Side-chain substitutions in a nanobody against a bacterial hexapeptide repeat transferase

A surface built from strands, loops and a stretch of helix poses a mixed chemical problem: hydrophobic side chains lie beside charged groups and exposed backbone, and a binder that covers them must make up for the water it displaces. The target here, a bacterial phosphonate metabolism protein of the transferase hexapeptide repeat family, presents such a site. All structures and outcomes described are computed predictions, and none comes from an experiment.

Target sequence: MPKVNLGPEPLVEANVLLRNAVLGAYTHIQAHSVLHEVVLGDYSYCAGYNQIDYAAIGKFCSIASFVRINPGNHPTYTRVAQHHFTYRSSDYGMGEDDKAFFDWRRSRPVTIGNDVWIGHNASILPGVIVGNGAVIGTGAVVTRDVAPYSIVAGVPAGKIGMRFPEGLIERIEASRWWDWDYDTLKERLPDFRDLDTFIYKYL

Starting nanobody (VHH) sequence: QLQLVESGGGLVQAGGSLRLSCTASGSARRMGWFRQGPGKEREFVASISVSLGIAYYVDSVKGRFTISRDNAKNTLYLQMNSLKSEDTAVYYCAAFGPENPDEYDHWGKGTRVTVSS

Structure prediction before any mutation:
Amino acid sequence: MPKVNLGPEPLVEANVLLRNAVLGAYTHIQAHSVLHEVVLGDYSYCAGYNQIDYAAIGKFCSIASFVRINPGNHPTYTRVAQHHFTYRSSDYGMGEDDKAFFDWRRSRPVTIGNDVWIGHNASILPGVIVGNGAVIGTGAVVTRDVAPYSIVAGVPAGKIGMRFPEGLIERIEASRWWDWDYDTLKERLPDFRDLDTFIYKYL
Amino acid sequence: QLQLVESGGGLVQAGGSLRLSCTASGSARRMGWFRQGPGKEREFVASISVSLGIAYYVDSVKGRFTISRDNAKNTLYLQMNSLKSEDTAVYYCAAFGPENPDEYDHWGKGTRVTVSS
Repeated sequence: MPKVNLGPEPLVEANVLLRNAVLGAYTHIQAHSVLHEVVLGDYSYCAGYNQIDYAAIGKFCSIASFVRINPGNHPTYTRVAQHHFTYRSSDYGMGEDDKAFFDWRRSRPVTIGNDVWIGHNASILPGVIVGNGAVIGTGAVVTRDVAPYSIVAGVPAGKIGMRFPEGLIERIEASRWWDWDYDTLKERLPDFRDLDTFIYKYL
Repeated sequence: QLQLVESGGGLVQAGGSLRLSCTASGSARRMGWFRQGPGKEREFVASISVSLGIAYYVDSVKGRFTISRDNAKNTLYLQMNSLKSEDTAVYYCAAFGPENPDEYDHWGKGTRVTVSS
């Protein structure tokens, strides 16, 4: 893979569709991804072929390929027809689109904390809250909130483990290392590469 | 029974500021503000995840409105700055209850905000 040079401006590859997206510093959006009404925090990246709607995503997230975040709900319980002709009506020449329906969809954003790893081909359903440091396994379908530093997998996704013991989690959270500035991160980079070193020096 | 009670509405001149409050009687997973202007449908304004404290705003209010929570008082706030006449509406507090719904299933009665030029 060719080297990339990340900086304060987002790096957006070919065939990316951005609609009302806000991308932080040191972010990277790889090819063929679609981001619609998304806030992506500093240092977060997504690999190719992602589709993300109505989401707020924190810093230092690792999003693999073919991830689906906030797939659109249909009005299954509230309308006789769940088909989009009732809310994308202009596409059918039947009248104006249903703005209130899309406001309803955007009112249920997916919210993702910091340092979250989302595995290849995972899906995260509308309104889900994913805690800091969580891991979402390859192919998982996340239908419920994910606790911080937990590891979830499967369809529907269930907890299969924790990254760290609870006491360590509390200390990592208190450090707020994802808020350290670039120069601090650069200076402390060797200490991030070894857990015991990081704990000793900063936790 | 999660109950939501809004307060803080009133009359304010364009360019002014106002802070809305919503006190909750129980646990919520996500809280948010909606508004309904004269002759308009109710629309989403902002939400906050209770556990993460992460806010999400519609574009029309970004940079002007701030949603926040006081966990000790179980109170949601909406700080509204640089108010415009188009912000005139009844503002509703809403929440995802503690049961596992994927909807705003609890609503307050609303507080009226009028922005005059």

Residues are numbered sequentially along each chain, not by an antibody scheme. Each mutant is made from and compared with the current lead, initially the starting design.

The mutant p.Ser47Arg/p.Glu103Arg replaces binder residues that only graze target Pro109 and Arg108, respectively. It scores far below the starting design, and no reliable binding pose emerges. Crowding at position 47 or added positive charge near target Arg108 could be responsible, but the two effects cannot be separated.

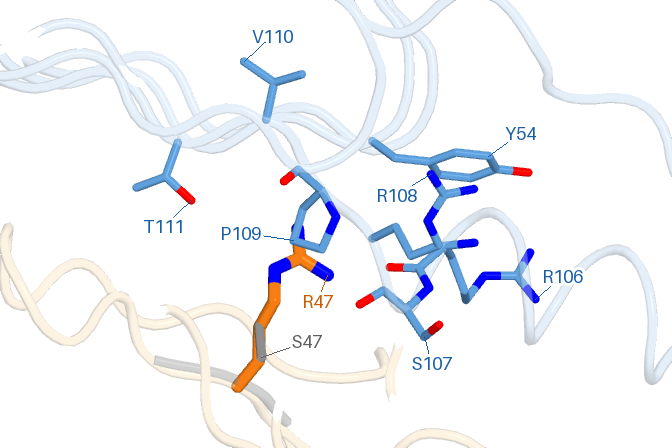
The p.Ser47Arg substitution, overlaid on the earlier pose near target Arg108 and Pro109, with the old side chain gray, the new one orange and target residues blue. Only one of the repeated predictions is pictured each time, with dashes for its possible hydrogen bonds; the text counts only contacts that most of the models share.

In p.Pro101Tyr/p.Asp105Ser, both substitutions fall in the binder's CDR3 loop, at residues without a stable target contact. The modelled interface improves, and this mutant becomes the current lead. Tyr101 lies against target Arg144 and Asp145, Ser105 finds no lasting partner, and binder Arg30 loses contact with target Ile129. The new aromatic packing may contribute, although neither substitution is tested alone.

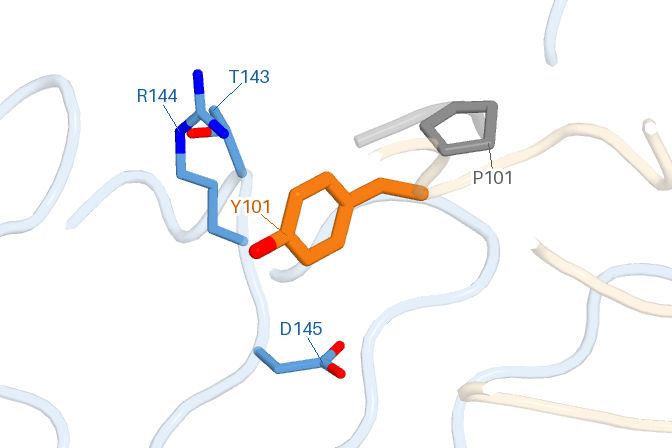
The p.Pro101Tyr substitution beside target Thr143, Arg144 and Asp145.

Binder Ser49 rests against target Thr111 and Ile129, and p.Ser49Leu gives it a larger, hydrophobic side chain. This is predicted to impair binding severely. The complex cannot be modelled with confidence, which suggests too little room for leucine.

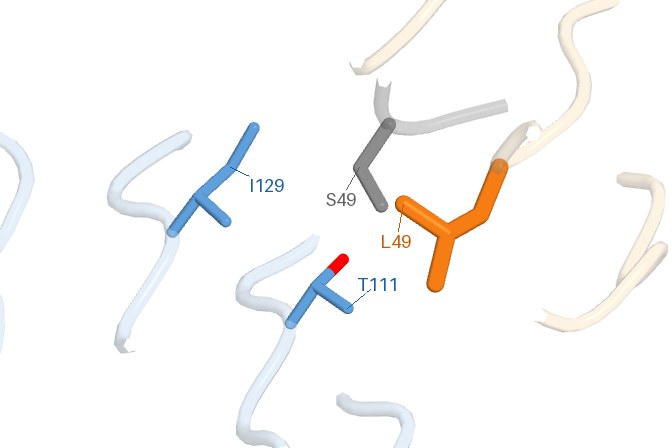
The p.Ser49Leu substitution with target Thr111 and Ile129.

The mutant p.Ser47Thr/p.Ser49Tyr adds a methyl group at the marginal contact with target Pro109 and a ring beside target Thr111 and Ile129. It scores far below the current lead and has no dependable pose. Bulk at position 49 is again a likely cause, though Thr47 may contribute.

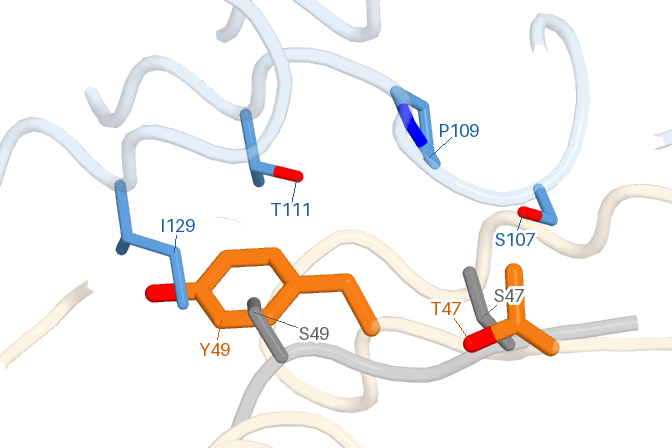
The p.Ser47Thr/p.Ser49Tyr pair near target Pro109, Thr111 and Ile129.

With p.Arg29His, histidine replaces the binder arginine that forms a salt bridge to target Asp145. The modelled interface deteriorates sharply, leaving the nanobody's placement uncertain. Histidine is shorter and mostly neutral, so it probably cannot sustain the ion pair.

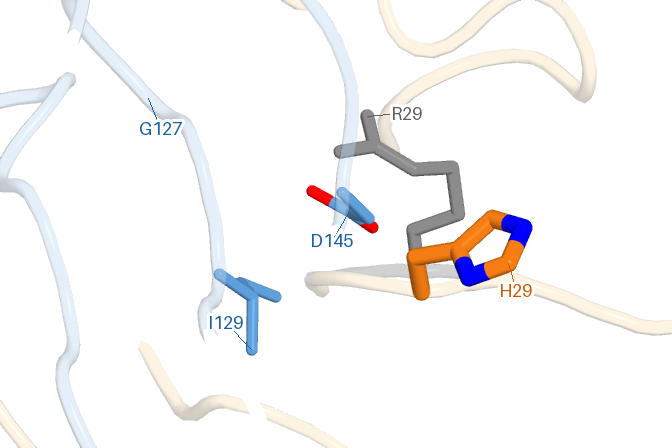
The p.Arg29His substitution near target Gly127, Ile129 and Asp145.

The substitution p.Tyr56Leu changes a binder residue that hydrogen-bonds to the backbone of target Glu37 and packs against target Tyr54, Ala55 and Pro109. The mutant scores below the current lead. Leucine keeps only the Pro109 contact, presumably because it lacks both the reach of the ring and the hydroxyl.

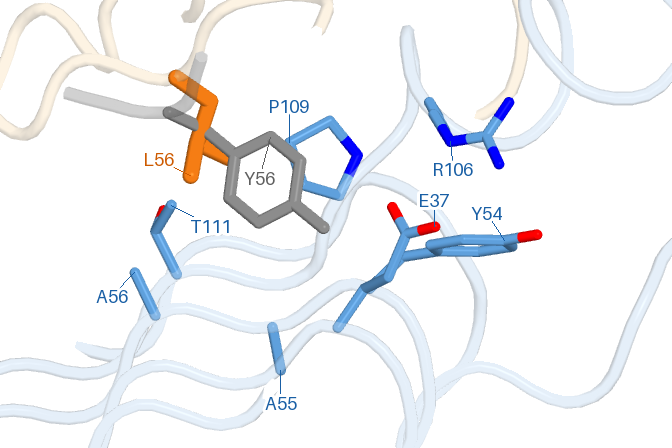
The p.Tyr56Leu substitution among target Glu37, Tyr54, Ala55 and Pro109.

In the binder's CDR2 region, p.Ile54Met replaces a residue whose only partner is target Thr111. The modelled interface improves greatly, and the substitution is carried forward. Met54 instead contacts Ala56, Ile57 and Ile112 on the target's strands. Its longer, unbranched side chain appears to reach a hydrophobic patch that isoleucine cannot.

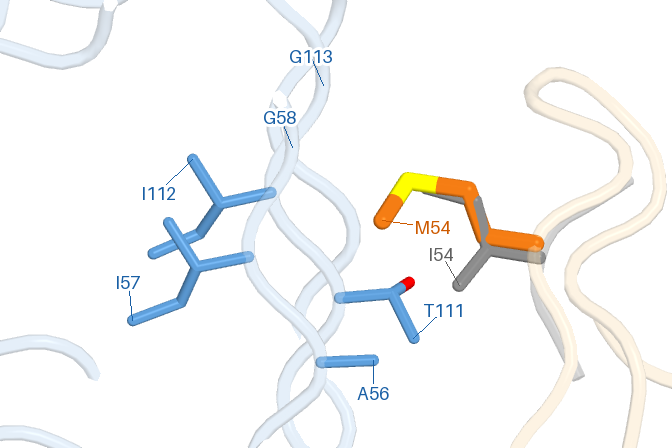
The p.Ile54Met substitution with target Ala56, Ile57, Thr111 and Ile112.

On this new lead, p.Ser49Val puts a compact, branched residue where serine meets target Thr111 and Ile129. The mutant scores far below the current lead, with no convincing pose. Even modest extra bulk may be too much here, or the serine's polarity may matter.

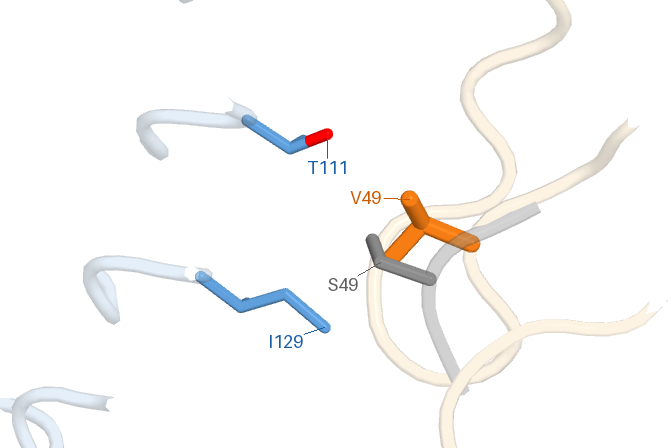
The p.Ser49Val substitution beside target Thr111 and Ile129.

A flexible, charged side chain replaces the same serine in p.Ser49Lys, again next to target Thr111 and Ile129. The change is predicted to impair binding heavily, and no trustworthy complex results. Flexibility apparently does not compensate for size, and burying a charge could add to the cost.

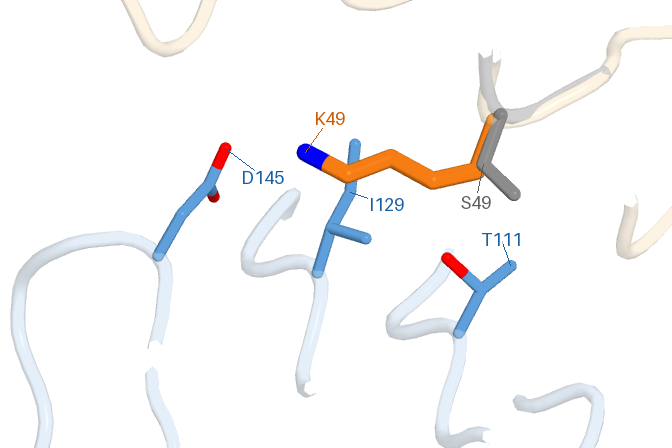
The p.Ser49Lys substitution, overlaid on the earlier pose near target Thr111, Ile129 and Asp145.

The substitution p.Tyr56Phe removes just the hydroxyl from the binder tyrosine that bonds to the target Glu37 backbone and lies against target Tyr54, Ala55 and Pro109. The mutant scores far below the current lead. Phenylalanine keeps the packing and adds target Arg106, but the hydrogen bond is gone. Among other shifts, binder Met54 loses target Ile57, and binder Glu43 approaches the like-charged target Asp103. The hydroxyl may therefore help to position the whole nanobody.

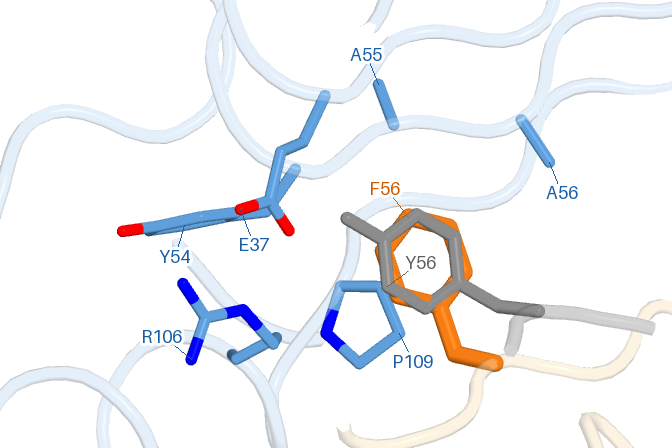
The p.Tyr56Phe substitution among target Glu37, Tyr54, Ala55, Arg106 and Pro109.

The mutant p.Arg30Trp exchanges a CDR1 arginine that hydrogen-bonds to target Thr111 and to the backbone of target Pro109 and Gly127, while also leaning on that proline. The modelled interface deteriorates drastically, and the binding mode is unresolved. A rigid indole with a single donor is unlikely to reproduce arginine's spread of hydrogen bonds.

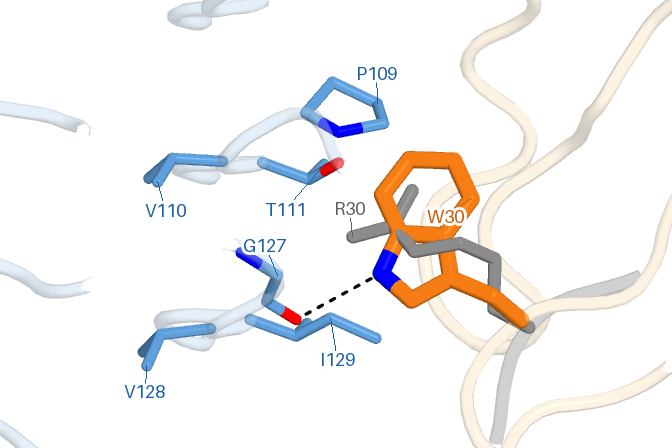
The p.Arg30Trp substitution near target Pro109, Thr111 and Gly127.

In p.Tyr56Ile, a branched aliphatic residue replaces the binder tyrosine that contacts target Glu37, Tyr54, Ala55 and Pro109. This is predicted to impair binding greatly. Isoleucine touches only target Ala56 and Pro109, and binder Glu43 again nears target Asp103. Loss of the hydrogen bond and much of the ring's packing is the probable cause.

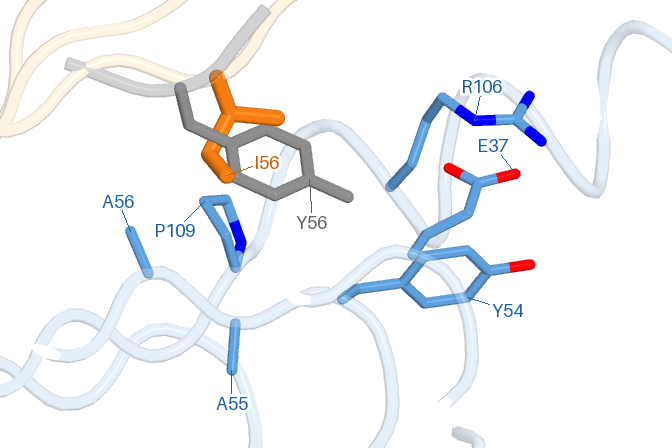
The p.Tyr56Ile substitution with target Glu37, Tyr54, Ala56 and Pro109.

The mutant p.Glu103Gln/p.Tyr104Asn alters binder Glu103, which in the current lead forms a salt bridge with target Arg108, and binder Tyr104, which rests on target Ser107 and bonds to its backbone. It scores about level with the current lead and is not carried forward. Gln103 meets target Trp104, and Asn104 hydrogen-bonds to target Arg108. The new contacts seem roughly to offset those lost.

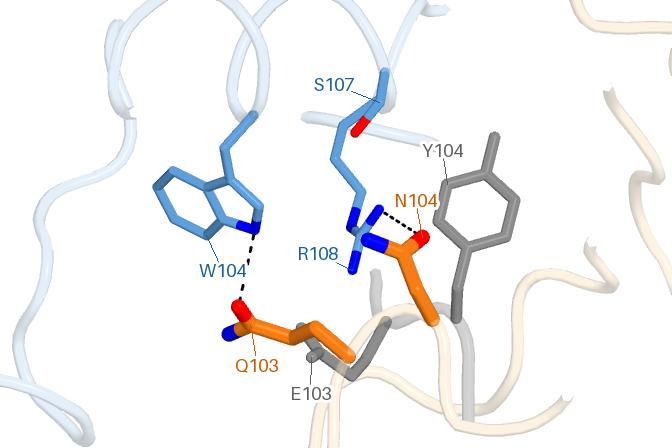
The p.Glu103Gln/p.Tyr104Asn pair beside target Trp104, Ser107 and Arg108.

With p.Phe96Glu, a carboxylate replaces a binder ring that only brushes target Arg108 and Gly127. The mutant scores above the current lead and takes its place. Glu96 forms a salt bridge with target Arg108, and binder Tyr101 gains hydrogen bonds to target Arg108 and Asp145. Charge pairing and these new bonds plausibly outweigh the losses, which include the bonds from binder Arg30 to target Thr111 and from binder Asp102 to target Arg108.

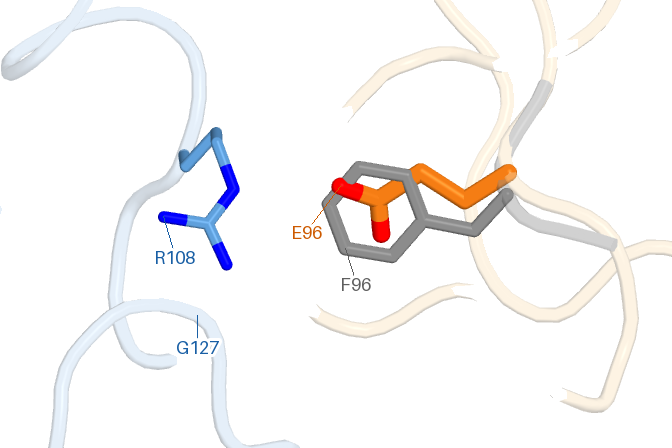
The p.Phe96Glu substitution with target Arg108 and Gly127.

Binder Leu52 nestles among target Thr111, Ile112, Gly113, Ile129 and Gly131, and p.Leu52Tyr makes it aromatic. The modelled interface deteriorates steeply. Tyrosine retains target Ile129 and Gly131 and reaches target Pro148, but gives up the other partners. The ring appears to fit poorly into the space that leucine fills.

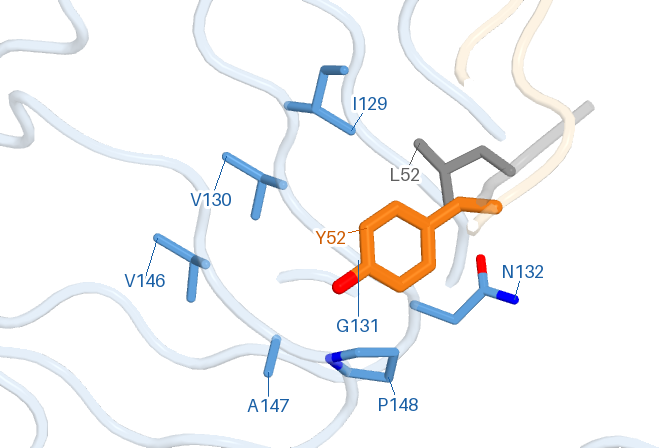
The p.Leu52Tyr substitution near target Ile129, Gly131 and Pro148.

The substitution p.Tyr56His places a smaller, polar ring where tyrosine engages target Glu37, Tyr54, Ala55 and Pro109. It is predicted to impair binding. Histidine keeps only the Pro109 contact, while binder Glu41 and Glu43 come close to the acidic target Asp98 and Asp103, respectively. Although histidine can form hydrogen bonds, it is probably too short to reach the Glu37 backbone.

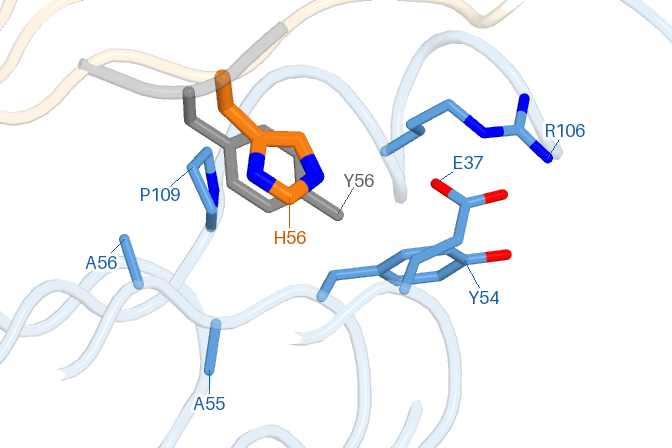
The p.Tyr56His substitution among target Glu37, Tyr54, Ala55 and Pro109.

In p.Arg30Val/p.Tyr56Gln, valine replaces the arginine bonded to the backbone of target Pro109 and Gly127, and glutamine replaces the tyrosine that contacts target Glu37, Tyr54, Ala55 and Pro109. The mutant scores far below the current lead and cannot be placed reliably. Both sets of backbone hydrogen bonds are probably disrupted, though the share of each substitution is unknown.

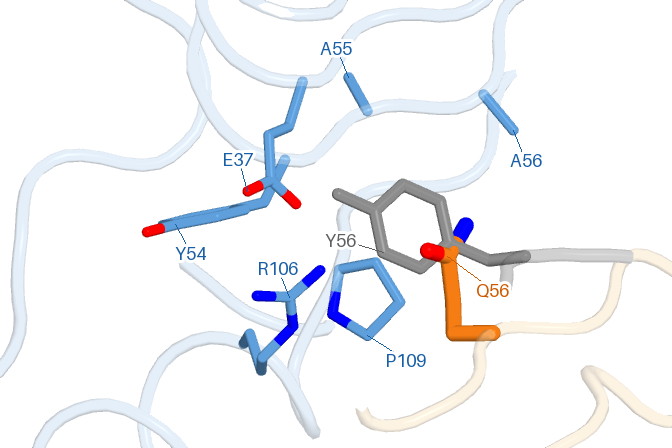
The p.Tyr56Gln substitution near target Glu37, Tyr54, Ala55 and Pro109.

The best design of the series is p.Ile54Met/p.Phe96Glu/p.Pro101Tyr/p.Asp105Ser. It scores far above the starting design, and its interface is predicted with confidence.

Final nanobody sequence: QLQLVESGGGLVQAGGSLRLSCTASGSARRMGWFRQGPGKEREFVASISVSLGMAYYVDSVKGRFTISRDNAKNTLYLQMNSLKSEDTAVYYCAAEGPENYDEYSHWGKGTRVTVSS

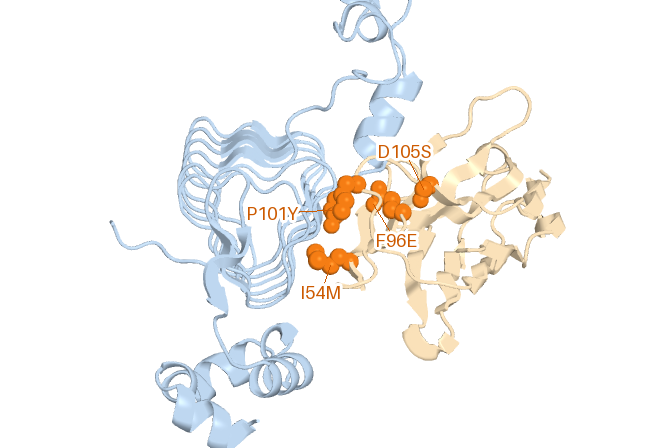
The whole final complex, with the target pale blue, the binder pale orange and the side chains that differ from the start shown as orange spheres.

Against this target, the predictions favor closely fitted packing on the strands, flanked by polar contacts to the loops. In the binder, that means a long, unbranched hydrophobic residue at position 54 for target Ala56, Ile57 and Ile112, leucine at 52, and a small serine at 49 against target Thr111 and Ile129. Tyrosine at 56 and arginine at 30 are preferred, apparently for their hydrogen bonds to the target's backbone. Complementary charges are favored too, with arginine at 29 facing target Asp145 and glutamate at 96 facing target Arg108. Tyrosine at 101 adds contact with target Arg144 and Asp145, although its benefit is seen only together with serine at 105, and positions 103 and 104 tolerate the one polar pair tried. The predictions disfavor larger residues at 49, tyrosine at 52, replacement of either arginine, and every tested alternative to tyrosine at 56, even phenylalanine.